Researcher: The starting design is a 75-residue minibinder against a CRISPR-associated protein from Bacteroidota, or possibly one domain of it.

Target: MLLNLSNHPSSSWPESQVKAATHQYQTVDDLPFPQINPEWDDDQIEQLAEEYEIKIRKINPQAVHLMGEMTFTFKLVNRLKSIGIPCIASTTERIATEDSNGNKTSVFQFVRFRTY

Starting design: SSALSPEAFREQYKALKIVMENYAQDYEGTDAEALADFRKFLKDAFGDKLSDDQLADLENEFIILWAEVRAEALS

Predicted starting complex, target first:
């Protein structure tokens, strides 16, 4: 089971991303990404990362898909790696297109998972 | 100041690079705001454990990576 800890619930993932996740991890469960107060200091973010490490260890997923606020993500990734739980991120490719009127649009396509 | 060992830094840099790439993909602010946020992140994640040279190197890597990702997104 892949645990999705990001602001993008797995129900919103493109089909290619869902297929990649289920091929490797069989299922995907969501854990909502916490709201990170911009007023918090380093100790408060670290404490939240510790709380999530404890939660995730009890869930015991095969891996955690982790994307969000930079400081929390980095701290939690380091904690999970230290207890042997792999963390991954998804990458996307921006496909710029131009319609007949010269308007530029973009579509984001899932490319792959990367390991932290 | 006491800098991280080369091995410890290399391991943390792998995760840091992915965090930077994710951040650049989704950021909606200005380049100056992004650099300011990255400096705060370094302080919060490493505190005083980075040497001045390590800080400068990370900021330069961020600027280069940021320019590459944002140029592709703005094309």
């Amino acid at each position: 089971m892949l645990l999705n800890l990001s602001n993008h619930p797995s129900s919103s993932w493109p089909e290619s991303q869902v297929k990649a996740a289920t091929h490797q991890y069989q299922t995907v469960d969501d854990l909502p990404f916490p709201q990170i107060n911009p007023e918090w200091d380093d100790d408060q973010i670290e404490q939240l990362a510790e709380e999530y490490e404890i939660k995730i260890r009890k869930i015991n997923p095969q891996a955690v898909h982790l994307m969000g606020e930079m400081t929390f993500t980095f701290k939690l990734v380091n904690r999970l790696k230290s207890i042997g739980i792999p963390c991954i991120a998804s990458t996307t490719e921006r496909i710029a297109t131009e319609d007949s009127n010269g308007n530029k649009t973009s579509v984001f396509q899932f490319v792959r998972f990367r390991t932290y | 100041s006491s800098a991280l060992s080369p091995e410890a830094f290399r391991e943390q840099y792998k995760a840091l690079k992915i965090v930077m790439e994710n951040y650049a993909q989704d950021y909606e602010g200005t380049d100056a705001e992004a650099l300011a946020d990255f400096r705060k992140f370094l302080k919060d994640a490493f505190g005083d454990k980075l040497s001045d040279d390590q800080l400068a190197d990370l900021e330069n890597e961020f600027i280069i990576l940021w320019a590459e990702v944002r140029a592709e997104a703005l094309s």

How does the binder sit?

Modeller: Its first two helices surround target F74 with Q12, A15, L16, V19, F41, A45 and F46. Binder V19, Y23 and F41 cover target M70, while binder E11 and E21 form salt bridges with target K81 and R114, respectively. All structures and outcomes here are computed rather than measured, with each effect drawn from a comparison of predicted interfaces.

Researcher: The first round pairs K14Q with A45Q. The lysine rests against target Y116, the alanine against target F74. What happens?

Modeller: The modelled interaction gets much stronger, and this becomes the working design. Binder Q45 still touches target F74 and hydrogen bonds to target D42 and K75, probably suiting the polar rim beside that ring. Binder Q14 has no steady contact. Binder Q12 gains a hydrogen bond to target N78, while binder E11 and N22 lose contacts. This round alone cannot divide the credit.

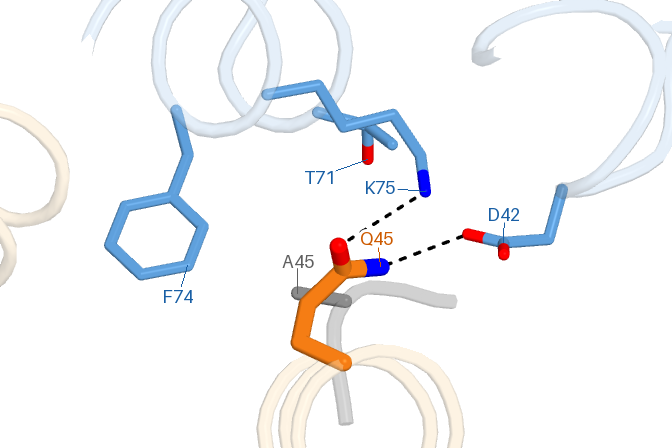
A45Q beside target D42, T71, F74 and K75, with the old side chain gray, the new one orange and target residues blue. Only one of the repeated predictions is pictured each time, with dashes for its possible hydrogen bonds; the text goes by what most predictions agree on, which may be fewer bonds.

Researcher: What about Q14E, where the glutamine has no regular partner?

Modeller: The modelled interaction is far weaker, with no reliable pose. The contacts don't explain it, though a negative charge may be unwelcome near the end of the target chain.

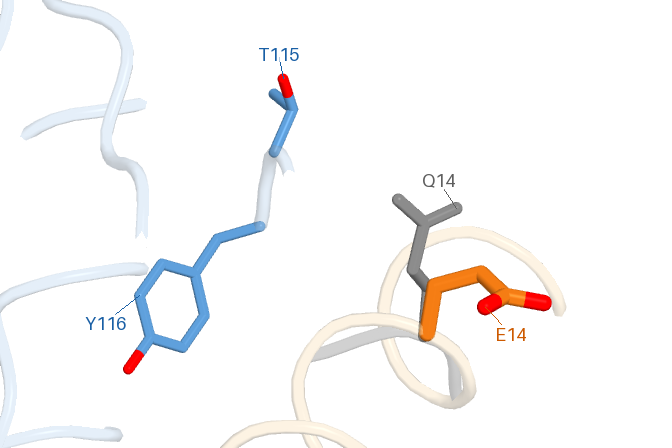
Q14E near target T115 and Y116.

Researcher: And Q45A, replacing the glutamine that reaches target D42, F74 and K75?

Modeller: It greatly weakens the modelled interaction and leaves the placement uncertain. This isolates binder Q45 as important to the working design, presumably through hydrogen bonds that alanine cannot make.

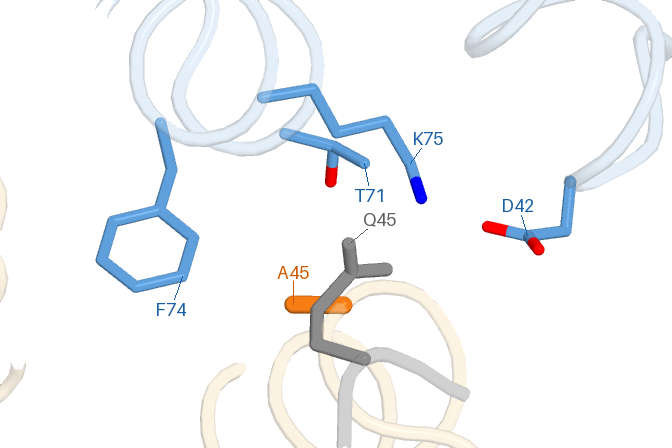
Q45A with target D42, T71, F74 and K75.

Researcher: Binder V19 lies against target M70 and F74. What does V19L do?

Modeller: It strengthens the modelled interaction and is carried forward. Leucine keeps both contacts and adds target T73 and Y116, although binder A15 leaves target F74. The longer side chain seems to fill this hydrophobic space more fully.

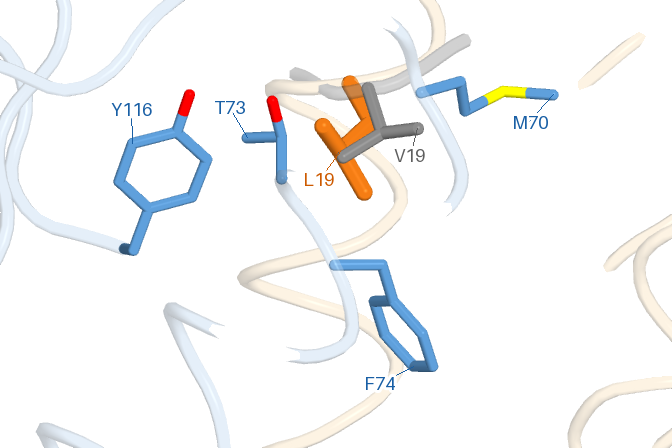
V19L among target M70, T73, F74 and Y116.

Researcher: Next come E21I and L74A. The glutamate pairs with target R114, and the leucine, on the third helix, grazes target R94.

Modeller: The modelled interaction gets weaker, so neither is kept. Neither new residue holds a contact, and binder S75 loses its backbone hydrogen bond to target R94. The missing salt bridge is a plausible cost, but either mutation could contribute.

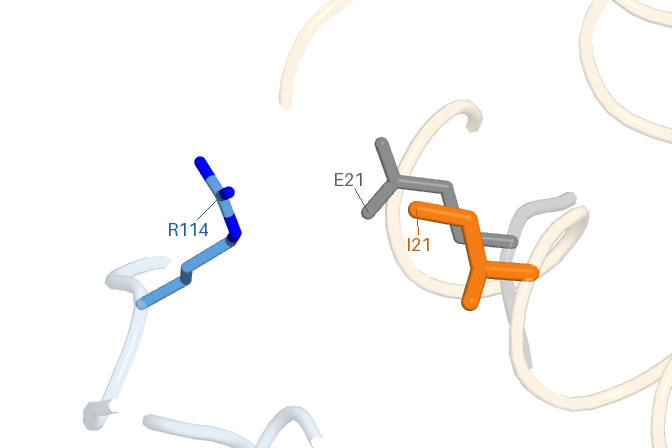
E21I beside target R114.

Researcher: How does L19W fare, given that the leucine touches target M70, T73, F74 and Y116?

Modeller: The result is a much weaker modelled interaction, and no dependable pose emerges. Tryptophan is probably too bulky for a space that accommodates valine or leucine.

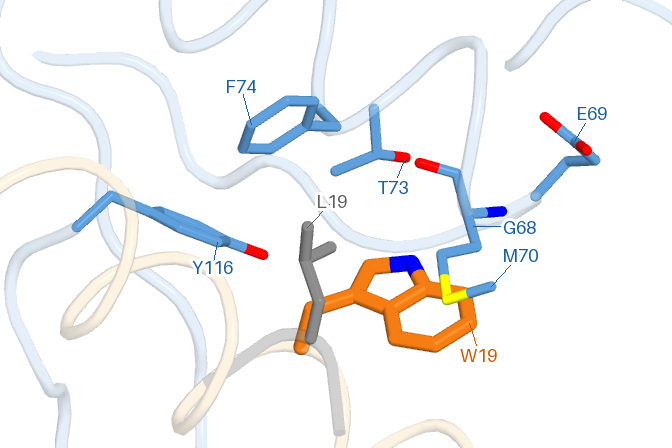
L19W laid onto the earlier design's pose, with target G68, E69, M70, T73, F74 and Y116.

Researcher: Y23F removes the hydroxyl from a ring resting on target M70. What follows?

Modeller: A stronger modelled interaction, so F23 joins the working design. The ring still meets target M70, and binder E72 now touches target R94. A wholly nonpolar ring may suit the methionine better.

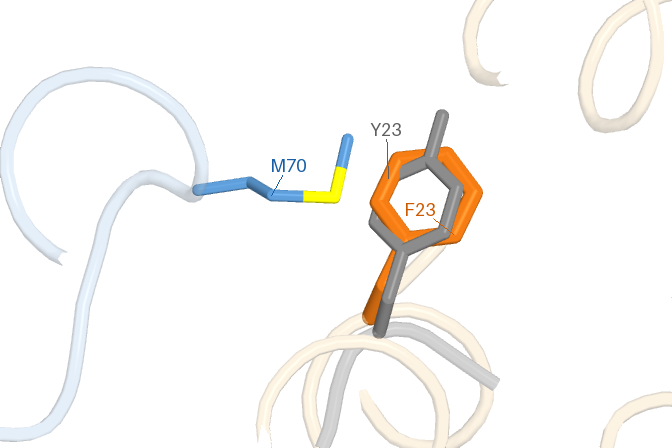
Y23F against target M70.

Researcher: Now L19E with D44A. Here the leucine contacts target T73, F74 and Y116, and the aspartate sits against target D42, a like charge.

Modeller: Together they weaken the modelled interaction sharply, and the binder cannot be placed with confidence. Burying a charge among hydrophobic residues likely outweighs any relief from repulsion. The effect of D44A alone is unknown.

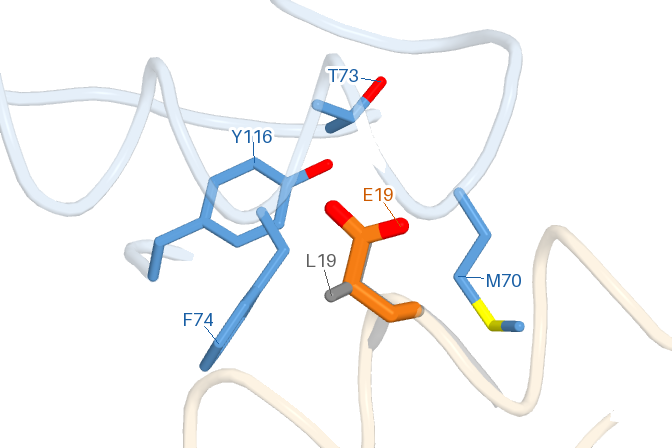
L19E laid onto the earlier design's pose, with target M70, T73, F74 and Y116.

Researcher: What of E21Q and F46E? The glutamate bridges to target R114, and the phenylalanine leans on target F74.

Modeller: The modelled interaction becomes far weaker, without a trustworthy pose. One mutation removes the charge facing an arginine, and the other puts a charge beside an aromatic ring. Either could be responsible.

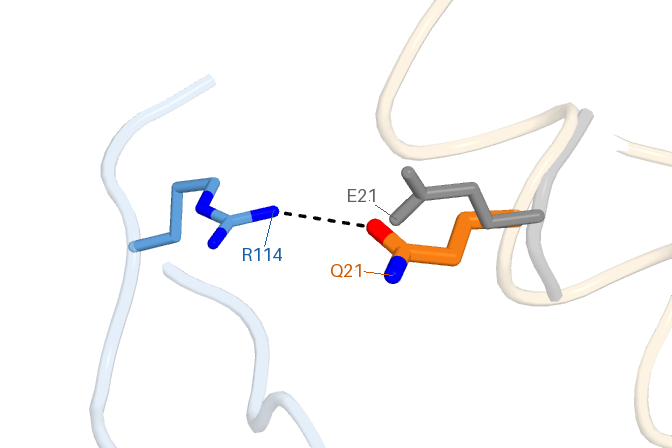
E21Q beside target R114.

Researcher: Take L19F with F23V. The leucine meets target T73, F74 and Y116, and the phenylalanine covers target M70.

Modeller: This pair leaves the modelled interaction much weaker and the pose unresolved. Binder position 19 may be overfilled and position 23 underfilled, though the effects cannot be separated.

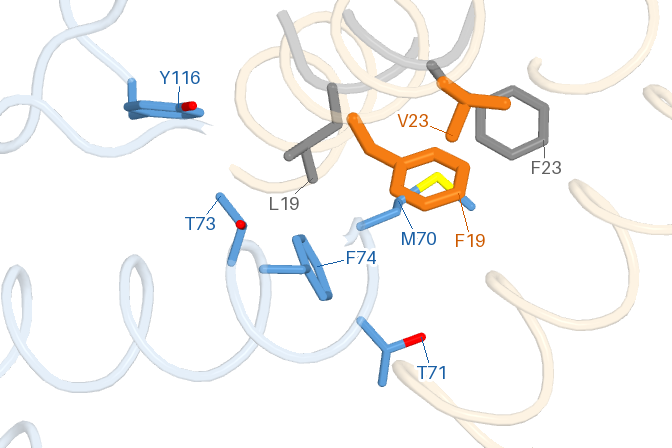
L19F and F23V laid onto the earlier design's pose, with target M70, T71, T73, F74 and Y116.

Researcher: And F38L with Q45F? Binder F38 touches target M70, while the glutamine bonds to target D42 and K75 and touches F74.

Modeller: There is a large drop in modelled strength. Binder L38 only brushes target M70, and binder F45 touches target F74 without the hydrogen bonds. Binder Q12 also loses its bond to target N78, although binder N22 regains contacts. Looser packing and lost polar bonds may both matter.

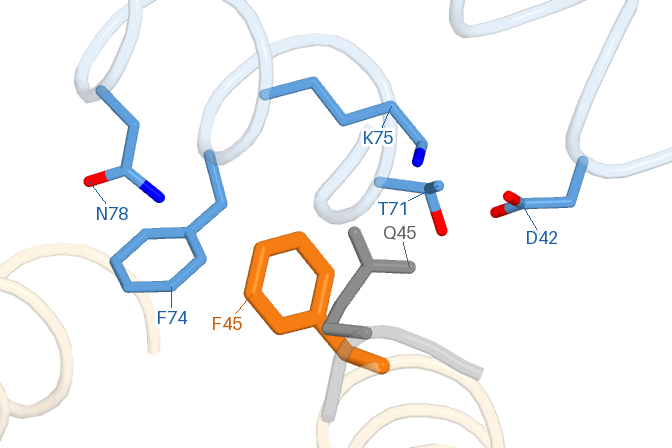
Q45F with target D42, T71, F74, K75 and N78.

Researcher: The next round has A15I and A34G. Binder A15 currently touches target Y116, and binder A34 has no lasting contact.

Modeller: The modelled interaction grows stronger, and both enter the working design. Binder I15 spans target F74, V77 and Y116, while binder G34 has no steady partner. Binder Q14 now touches target Y116 and hydrogen bonds to its backbone, and binder E72 leaves target R94. Fuller hydrophobic packing is a likely reason, but neither mutation is tested alone.

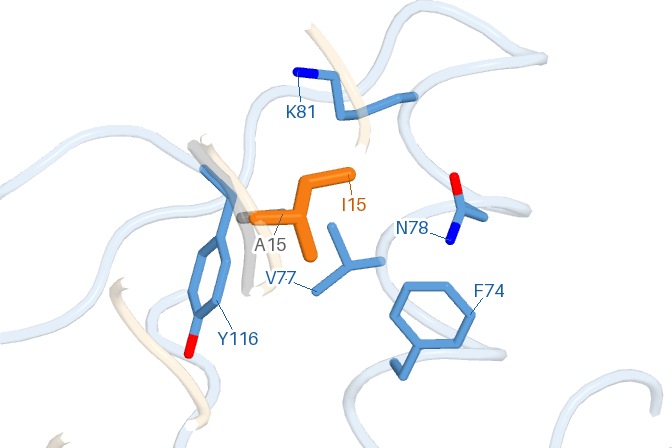
A15I among target F74, V77, N78, K81 and Y116.

Researcher: How about I15L and Q45K? The isoleucine contacts target F74, V77 and Y116, the glutamine target D42, F74 and K75.

Modeller: They make the modelled interaction far weaker, and no convincing pose remains. Lysine might be repelled by target K75, or leucine's different branching might fit poorly.

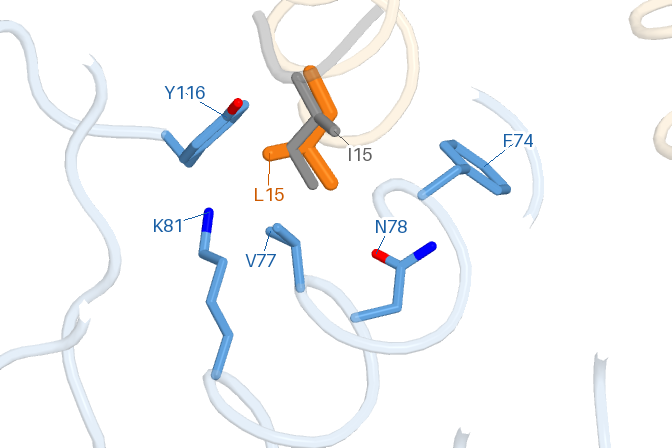
I15L among target F74, V77, N78, K81 and Y116.

Researcher: F38T changes a ring that sits on target M70. What is the effect?

Modeller: The modelled interaction weakens greatly. Threonine makes no steady contact, binder L19 loses target M70, and binder Q14 loses its bond to target Y116, though binder N22 and Q25 gain contacts. The large ring probably completes the packing around the methionine.

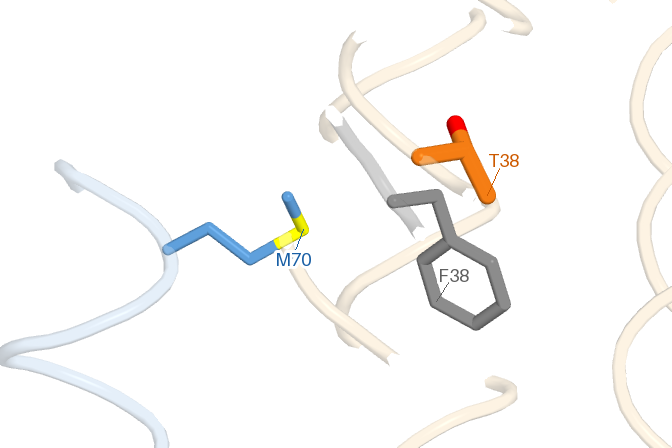
F38T near target M70.

Researcher: Consider Q12M with F23L. The glutamine touches target F74 and bonds to target N78, and the phenylalanine lies on target M70.

Modeller: A much weaker modelled interaction results. Both replacements keep their packing partners, but the bond to target N78 disappears, as do binder Q14's bond to target Y116 and binder L19's contact with target M70. Losing the amide, the ring or both could explain it.

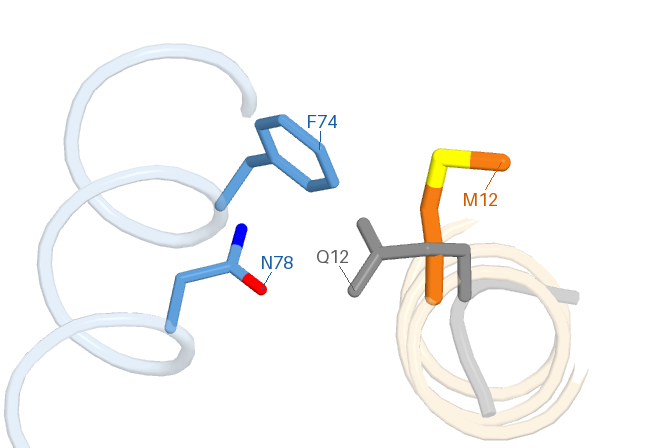
Q12M beside target F74 and N78.

Researcher: And I15W, where the isoleucine nestles against target F74, V77 and Y116?

Modeller: The modelled interaction is far weaker, so isoleucine stays. Tryptophan keeps those partners and adds target N78 and K81, but binder Q12 loses target F74 and N78, and binder Q14 loses a bond to the backbone of target T115. The large ring appears to gain its contacts by displacing its neighbours.

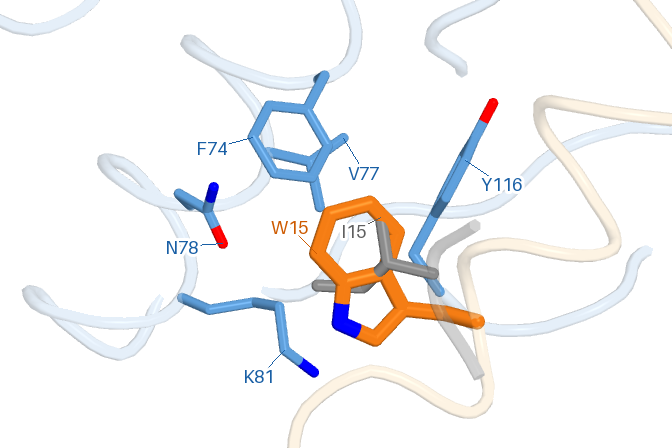
I15W among target F74, V77, N78, K81 and Y116.

Researcher: Which design comes out best overall?

Modeller: The one carrying K14Q, A15I, V19L, Y23F, A34G and A45Q. Its interface is confidently predicted, and its modelled interaction is much stronger than the starting design's.

Final design: SSALSPEAFREQYQILKILMENFAQDYEGTDAEGLADFRKFLKDQFGDKLSDDQLADLENEFIILWAEVRAEALS

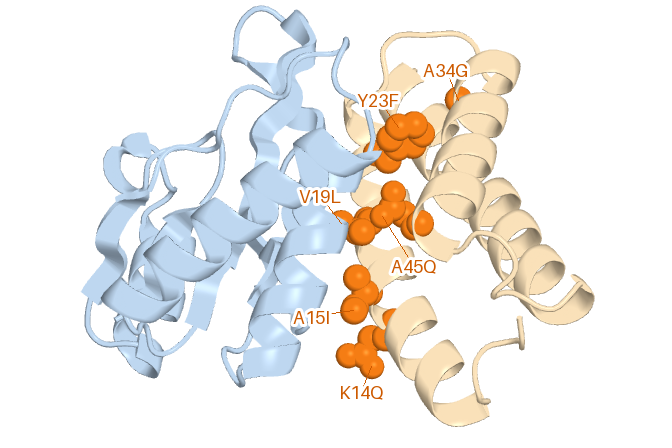
The whole final complex, with the target pale blue, the binder pale orange and side chains that differ from the start as orange spheres.

Researcher: What does this target want from a binder?

Modeller: The predictions favor a closely fitted hydrophobic surface over target M70, F74 and Y116. On the binder, that means medium aliphatic side chains at I15 and L19, and aromatic rings at F23 and F38. Binder L16, I18, F41 and F46 complete the surface, though none is varied alone.

Around the rim, they favor matched polar groups: binder Q45 for target D42 and K75 and, less directly supported, binder Q12 for target N78 and binder E21 for target R114. Neutral binder Q14 meets the target backbone at T115 and Y116.

They disfavor tryptophan at binder positions 15 and 19, glutamate at 14, threonine at 38 and loss of the amide at 45. The paired mutations also suggest keeping charges out of the hydrophobic patch.